# Side-chain swaps in a minibinder against a bacterial Fido domain-containing protein

Target sequence: MQPKFLTIDQVIALHKLQIDKFGGSHGVKDDGLLLSALAQPESGFGEECFHKDLYEMAATYLSHLVKNHAFHDGNKRIAALTASVFLQVNGLKVTADEDEFEKLVLDAAQSLKTKEEIADFFRKNTSPYPTIS

Starting binder sequence: MTREELEEILKKQFGGNPEKAENFLKILEDLVELVAQFAFPDDPNISEEERKKRREKAKKKMFEDRDDIMAQLMKILLQIIQQQ

Predicted complex (target, then binder):
């Protein structure tokens, strides 16, 4: 079964929600960087017989979104939210302590965490939903 | 959007299957909490005290706006589920 990936429009809607409620400047600064970041989790799965799990895909969302600076504002926030939405719509509840998750995102933005380390964080900080589909 | 309107939408969307509707609602409620959790400041140089203050403000905003946040998240989640 293929994972449910997020489209650019869905991520833009999530970003708008974050900015509307919690402040910052709206808007996509670079559509190409946003499309590039969102394509990465899909490119290593399924068709290439490349075995990535959901945790690696979520880490890929977080890492690329936090570093590409595709939005004018809220790049750290949308990186965390997009990765978490992806995990949860694919059956994995995020159970992370909020201070630890915030630190992970800040470290990732400063290149102090690898994608593998981010994926390991998600492996340790999720639990299965009983039934999703 | 009201709670009654939300329940009616979910009932229609899942064909009256209460288990599927309940599971979707659980995911939705968890995401509402995460939206406030991820409202952390982008500036890494602010004090720990200011970060805690902003976090509490975000949680208060989430409680005040819960129905609107839930409605917006529900529309996004339904789009994700429908495309698969």

All structures and binding effects described here are computed, not measured.

## N23R and I27L

The first design swaps N to R at position 23 and I to L at position 27, both in binder helix 2. N23 hydrogen-bonds to the backbone of target T131, and I27 rests on target Y129 and I132.

In the predictions, the change seems to help, and this design becomes the current lead. R23 keeps the hydrogen bond and adds contact with target P130. L27 lies against target Q88 and Y129, with a backbone hydrogen bond to the latter. A closer fit to the target's C-terminal tail may explain the gain, though neither swap is tested alone.

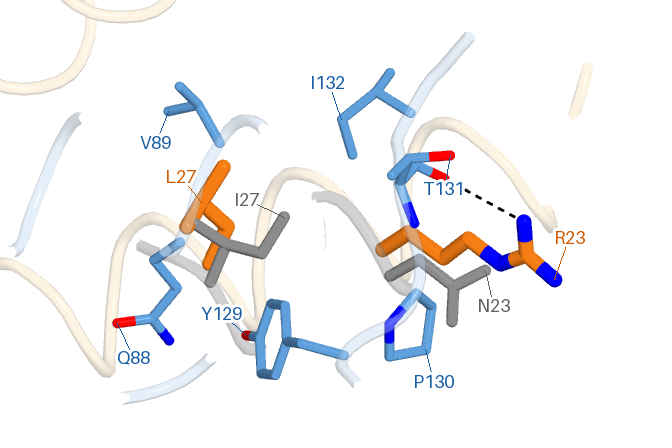
I27L and N23R near target Q88 and Y129 to I132, with old side chains in gray, new ones in orange and target residues in blue. Throughout, dashed lines are the polar contacts of just the one model drawn; only those that persist from model to model count as bonds in the text.

## A39V and F40L

In the binder loop after helix 2, A goes to V at position 39 and F to L at position 40. A39 touches target F22, while F40 contacts target K76, R77, A80, E102 and V105.

The pair likely leaves predicted complex formation unaffected, so the current lead stays. V39 still meets F22, and L40 settles against target K76, E102 and L106. A branched hydrophobic side chain can apparently stand in for the ring.

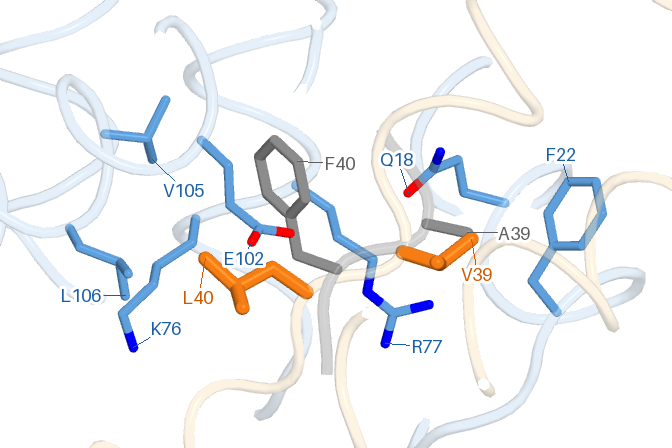
F40L and A39V with target F22, K76, E102 and L106.

## K20W and I69Y

This design swaps K to W at position 20 in helix 2 and I to Y at position 69 in helix 3. K20 grazes target I132, and I69 sits against target L17 and K21.

If both are introduced, binding is predicted to weaken. W20 packs against I132, and Y69 keeps the old contacts while hydrogen-bonding to target Q18. However, binder R23 and K26 lose hydrogen bonds to the tail, which the bulky tryptophan may disturb.

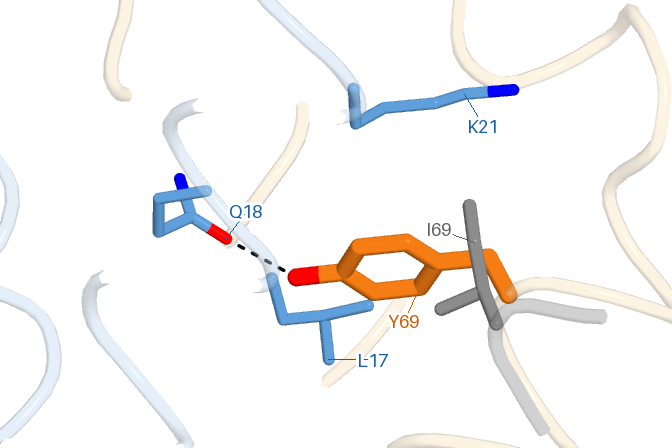
I69Y beside target L17, Q18 and K21.

## K61M and L73A

Helix 3 takes K to M at position 61 and L to A at position 73. K61 lies along target K21 and F22, and L73 against target L17.

The change seems to hurt predicted binding badly. M61 only brushes K21, and A73 hardly reaches L17. Both swaps thin the packing against one target helix, which probably accounts for the loss.

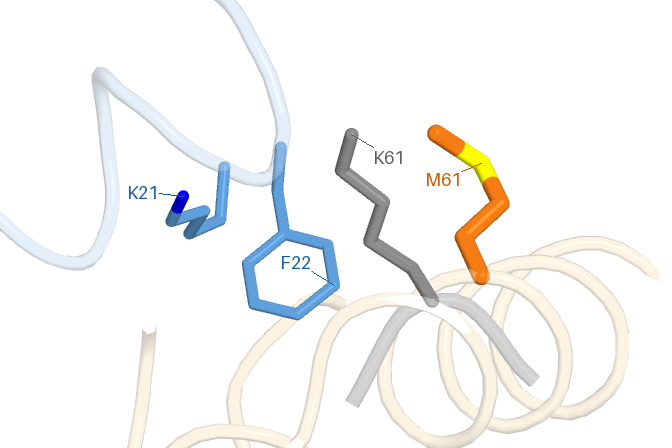
K61M beside target K21 and F22.

## R23E and F24L

Helix 2 takes R to E at position 23 and F to L at position 24. R23 contacts target P130 and the T131 backbone, while F24 rests on target I132.

These swaps likely disfavor formation of the modelled complex. E23 merely skims I132, and L24 has no lasting target contact. The shorter side chains appear to release the tail.

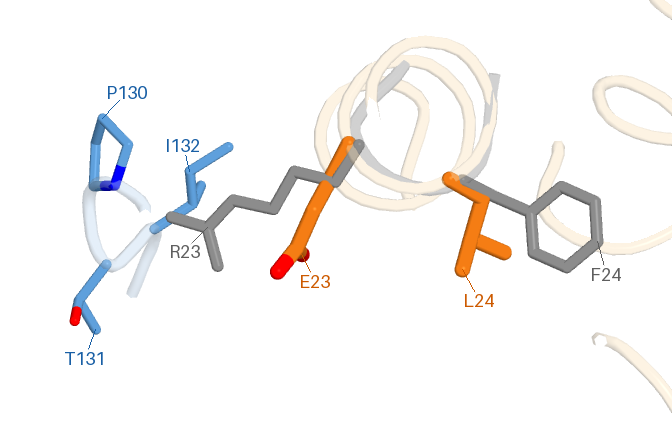
R23E and F24L near target P130, T131 and I132.

## D65N and L73E

Here helix 3 carries D to N at position 65 and L to E at position 73. D65 forms a salt bridge with target K21, and L73 covers target L17.

With these swaps, binding is expected to weaken sharply. Neutral N65 leaves the target, and E73 makes little contact with L17. Losing an ion pair and putting a carboxylate beside a leucine could both be costly.

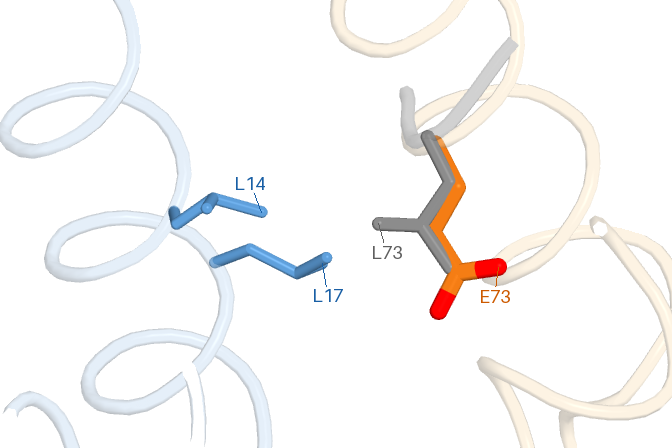
L73E beside target L14 and L17.

## D68E and I81K

This design swaps D to E at position 68 and I to K at position 81, both in helix 3. D68 pairs with target K21. I81 touches target I132 and makes a backbone hydrogen bond to target K4.

The change seems to hurt computed binding. E68 preserves the salt bridge, whereas K81 stays on I132 but loses the hydrogen bond. A positive charge near target K4 is a plausible, unproven cause.

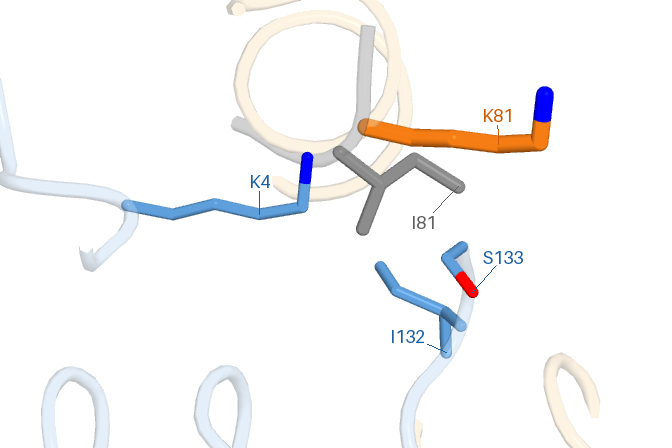
I81K among target K4, I132 and S133.

## F24V and I80N

The swaps are F to V at position 24 and I to N at position 80. F24 contacts target I132, and I80, near the end of helix 3, nestles among target L6, Q10 and V89.

Together they likely disfavor the predicted complex, and by a wide margin. V24 scarcely reaches I132. N80 hydrogen-bonds to target Q10 and the F5 backbone but leaves L6. The new polar bonds apparently cannot repay the lost hydrophobic packing.

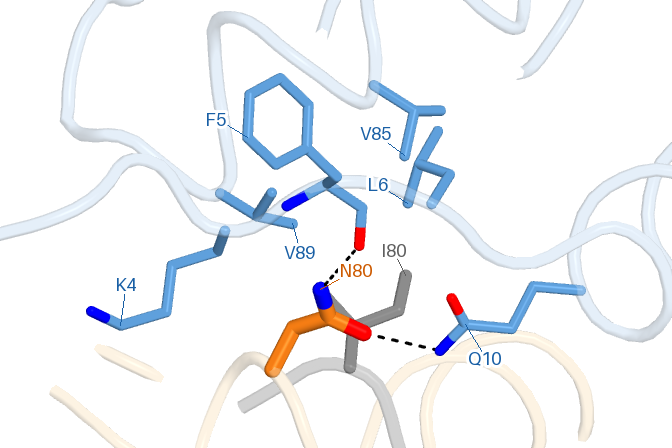
I80N among target F5, L6, Q10 and V89.

## F24L and D68N

This design combines F to L at position 24 with D to N at position 68. F24 lies on target I132, and D68 is salt-bridged to target K21.

If both enter the binder, predicted binding weakens. L24 and N68 retain only glancing contact with those partners. Every design that shrinks F24 fares worse, suggesting that the ring matters, although each also carries another swap.

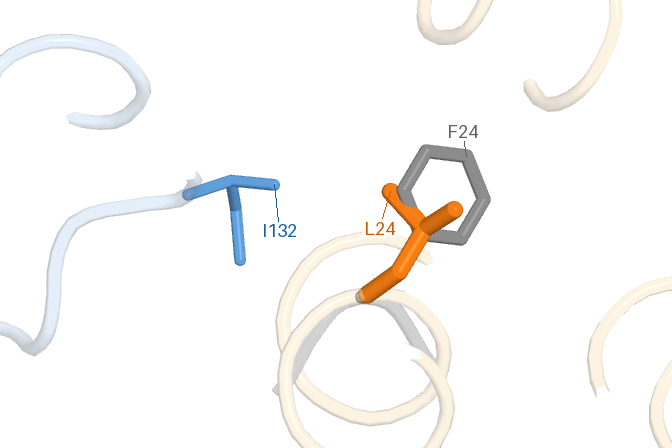
F24L beside target I132.

## A58T and D65R

Helix 3 takes A to T at position 58 and D to R at position 65. A58 touches target F22, and D65 pairs with target K21.

The change seems to hurt in the model. T58 keeps its contact, but R65 only grazes target D20 and K21. As with N65, the salt bridge disappears, which points to a preference for an acid here.

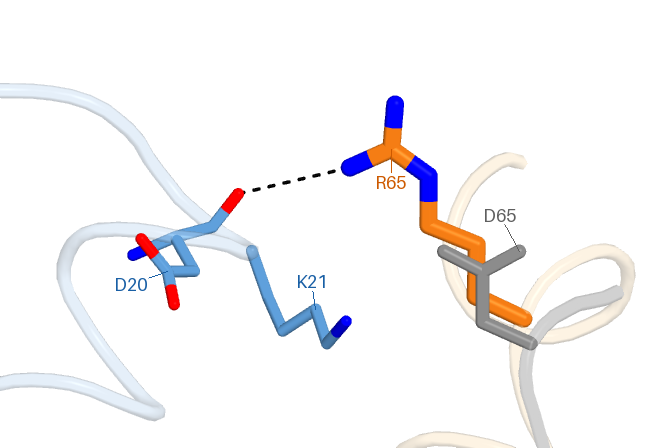
D65R near target D20 and K21.

## L27F and L77I

The swaps are L to F at position 27 and, in helix 3, L to I at position 77. L27 lies against target Q88 and Y129, while L77 brushes target V89.

The pair likely disfavors complex formation, according to the predictions. F27 reaches further, to target V89 and I132, and I77 remains peripheral. Binder R23 loses its hydrogen bond to target T131, so the ring may crowd the tail.

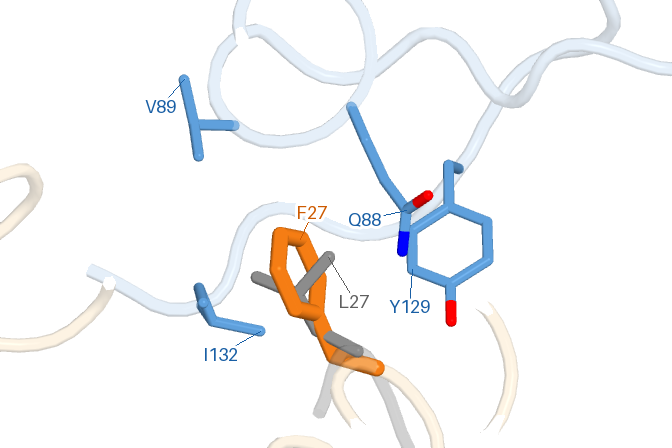
L27F among target Q88, V89, Y129 and I132.

## F14V and F38Y

This design swaps F to V at position 14 in helix 1 and F to Y at position 38 in helix 2. F14 touches target I132, and F38 sits among target A80, L81, S84 and F101.

With both introduced, binding is expected to stay about the same, and neither is kept. V14 loses contact, while Y38 retains its neighbors and hydrogen-bonds to S84. The effects may be small or may cancel.

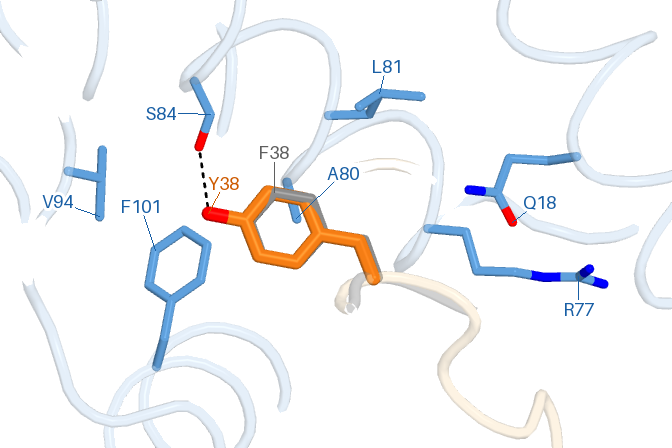
F38Y among target A80, L81, S84 and F101.

## A58F and I80S

Helix 3 takes A to F at position 58 and I to S at position 80. A58 meets target F22, and I80 meets target L6, Q10 and V89.

The change seems to hurt predicted binding. F58 stays on F22, while S80 offers only a hydrogen bond to Q10. Like N80, it suggests that a polar residue serves this largely hydrophobic patch poorly.

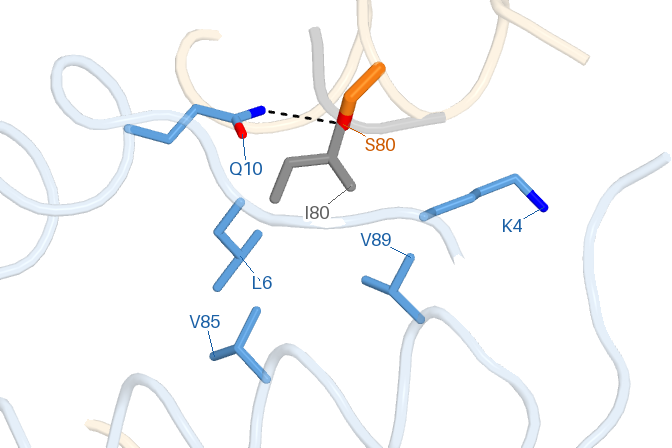
I80S near target L6, Q10 and V89.

## K20V and Q37Y

Helix 2 takes K to V at position 20 and Q to Y at position 37. K20 skims target I132, and Q37 rests against target E98.

These swaps likely disfavor the computed complex. V20 is out of contact, but Y37 packs against target D97, E98 and F101 and hydrogen-bonds to the backbone at A96 and E98. The contacts do not readily explain the decline.

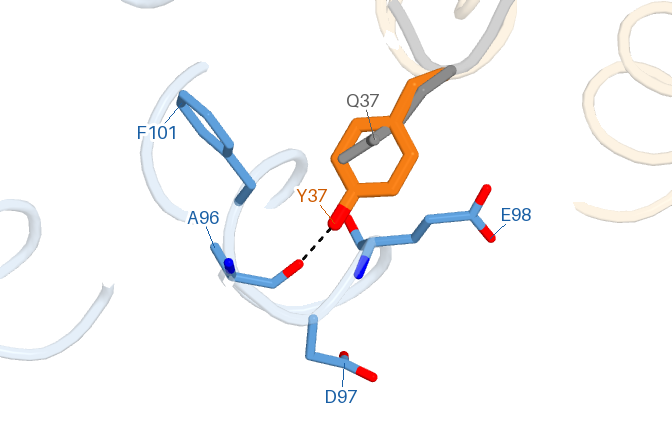
Q37Y beside target A96, D97, E98 and F101.

## R23M and F40M

The swaps are R to M at position 23 and F to M at position 40. R23 holds target P130 and T131, and F40 spans the target surface from K76 to the helix bearing E102 and V105.

If both are introduced, binding is predicted to weaken. M23 touches target P130 and I132 without the T131 hydrogen bond, and M40 only grazes target R77. Unlike leucine, flexible methionine appears not to stay seated at position 40.

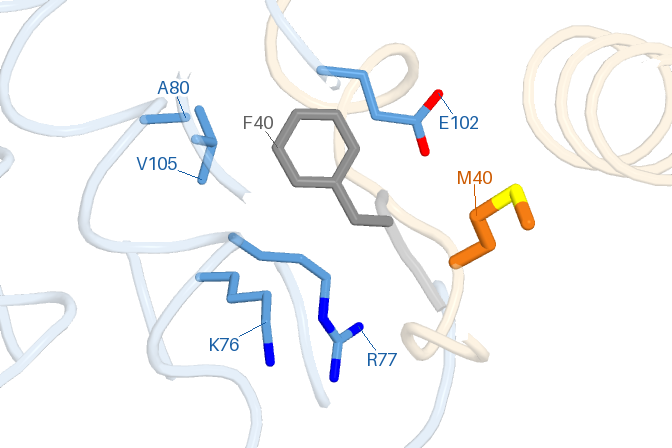
F40M near target K76, R77, A80, E102 and V105.

## F38V and P44D

This design swaps F to V at position 38 and, in the following loop, P to D at position 44. F38 contacts target A80, L81, S84 and F101, whereas P44 has no stable partner.

The change seems to help predicted binding, and this design becomes the current lead. V38 keeps its neighbors except S84, and binder L34 now packs against target L81 and S84. D44 forms a salt bridge with target K76. The gain could come from the repacking, the ion pair or both.

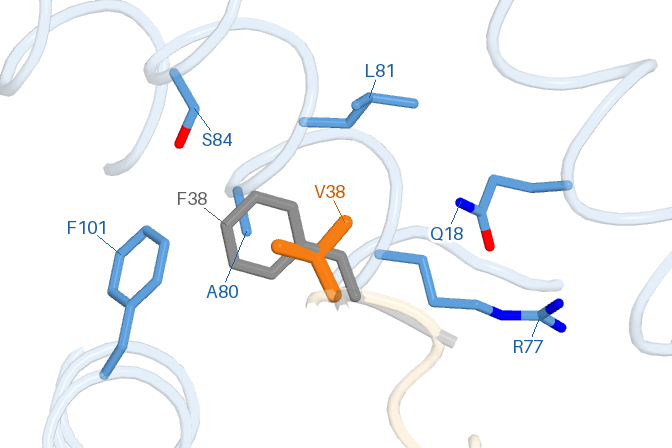
F38V among target A80, L81, S84 and F101.

## Q79E and I81V

Helix 3 takes Q to E at position 79 and I to V at position 81. Q79 brushes target Q10, and I81 contacts target I132 and, through a backbone hydrogen bond, K4.

The pair likely leaves modelled complex formation unaffected, and the current lead stands. E79 remains marginal and V81 keeps both interactions, so little changes at the interface.

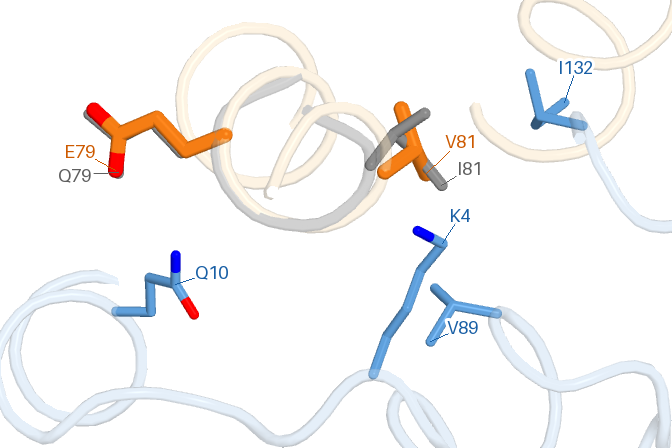
I81V and Q79E near target K4, Q10, V89 and I132.

## V35M and I81V

Here V to M at position 35, in helix 2, accompanies I to V at position 81. V35 sits among target L17, F22 and L81, with a backbone hydrogen bond to Q18. I81 meets target K4 and I132.

With these swaps, predicted binding stays about the same, so neither is adopted. M35 trades packing on F22 for Q18 and keeps the hydrogen bond, while V81 mimics I81. Position 35 appears to have room for a longer nonpolar chain.

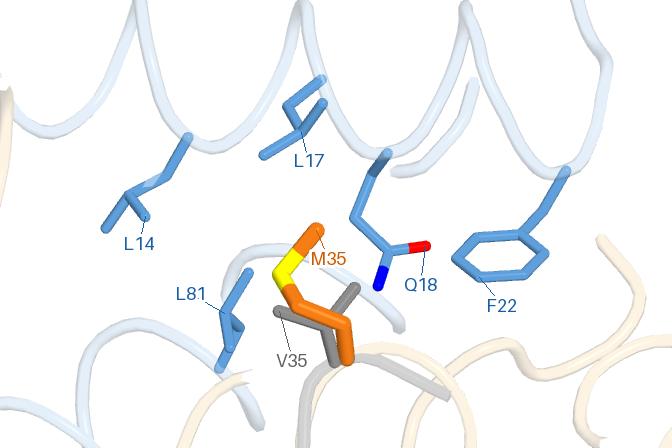
V35M among target L17, Q18, F22 and L81.

## E33K and I81V

This design pairs E to K at position 33, in helix 2, with I to V at position 81. E33 makes no sustained target contact, and I81 engages target K4 and I132.

The change seems to do nothing appreciable to computed binding, and the current lead remains. K33 also stays clear of the target, which probably makes the charge reversal harmless. V81 again preserves both contacts.

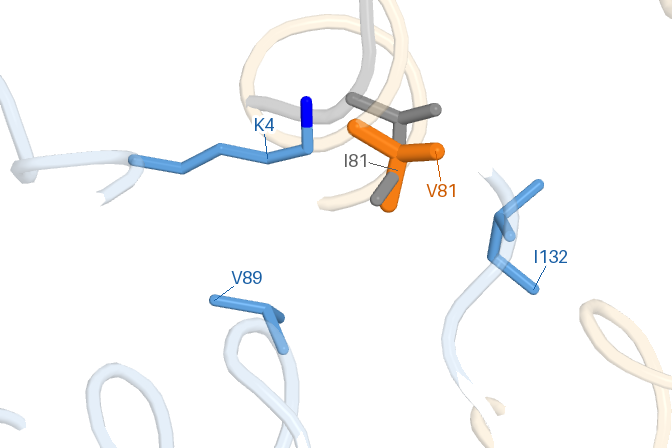
I81V near target K4, V89 and I132.

## The final design and what the predictions favor

The best design carries N23R, I27L, F38V and P44D. It is predicted to bind better than the starting binder, with a confidently modelled interface.

Final binder sequence: MTREELEEILKKQFGGNPEKAERFLKLLEDLVELVAQVAFPDDDNISEEERKKRREKAKKKMFEDRDDIMAQLMKILLQIIQQQ

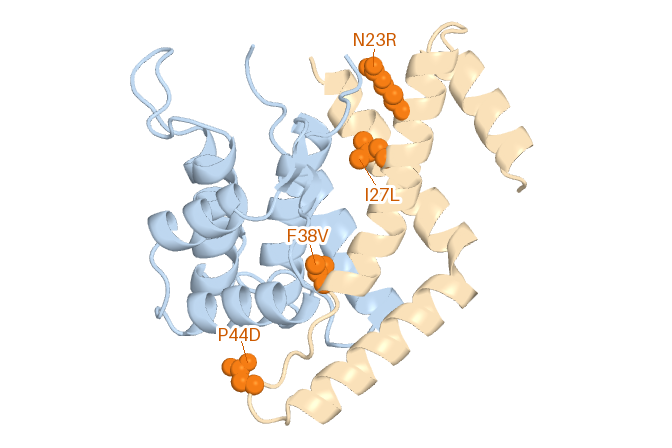
The final complex, with the target in pale blue, the binder in pale orange and side chains that differ from the start as orange spheres.

Because the swaps come in pairs, single-position preferences are inferences. Along binder helix 3, the predictions favor hydrophobic L73 against target L17 and I80 against target L6 and V89. The largest predicted losses all involve a small or polar replacement at one of these positions. They also favor acids at binder positions 65 and 68 facing target K21, with binder K61 alongside, and I or V over K at position 81.

At the target's tail, the favored binder residues are R23 for its backbone hydrogen bond, F24 for packing and a medium-sized L27. In the middle of the interface, the predictions accept V or M at binder position 35 and F or L at position 40. They favor V38 together with an acidic D44 facing target K76. Binder R51, R55 and K59 complement target E98, D99 and E102, although no swap tests them.

The predictions argue against removing the acids near target K21, shrinking binder F24, placing methionine at position 40, or trading hydrophobic packing for hydrogen bonds. Designs with added aromatic rings at binder positions 20, 27, 37, 58 or 69 all fare worse, so extra bulk and extra contacts alone do not promise stronger predicted binding.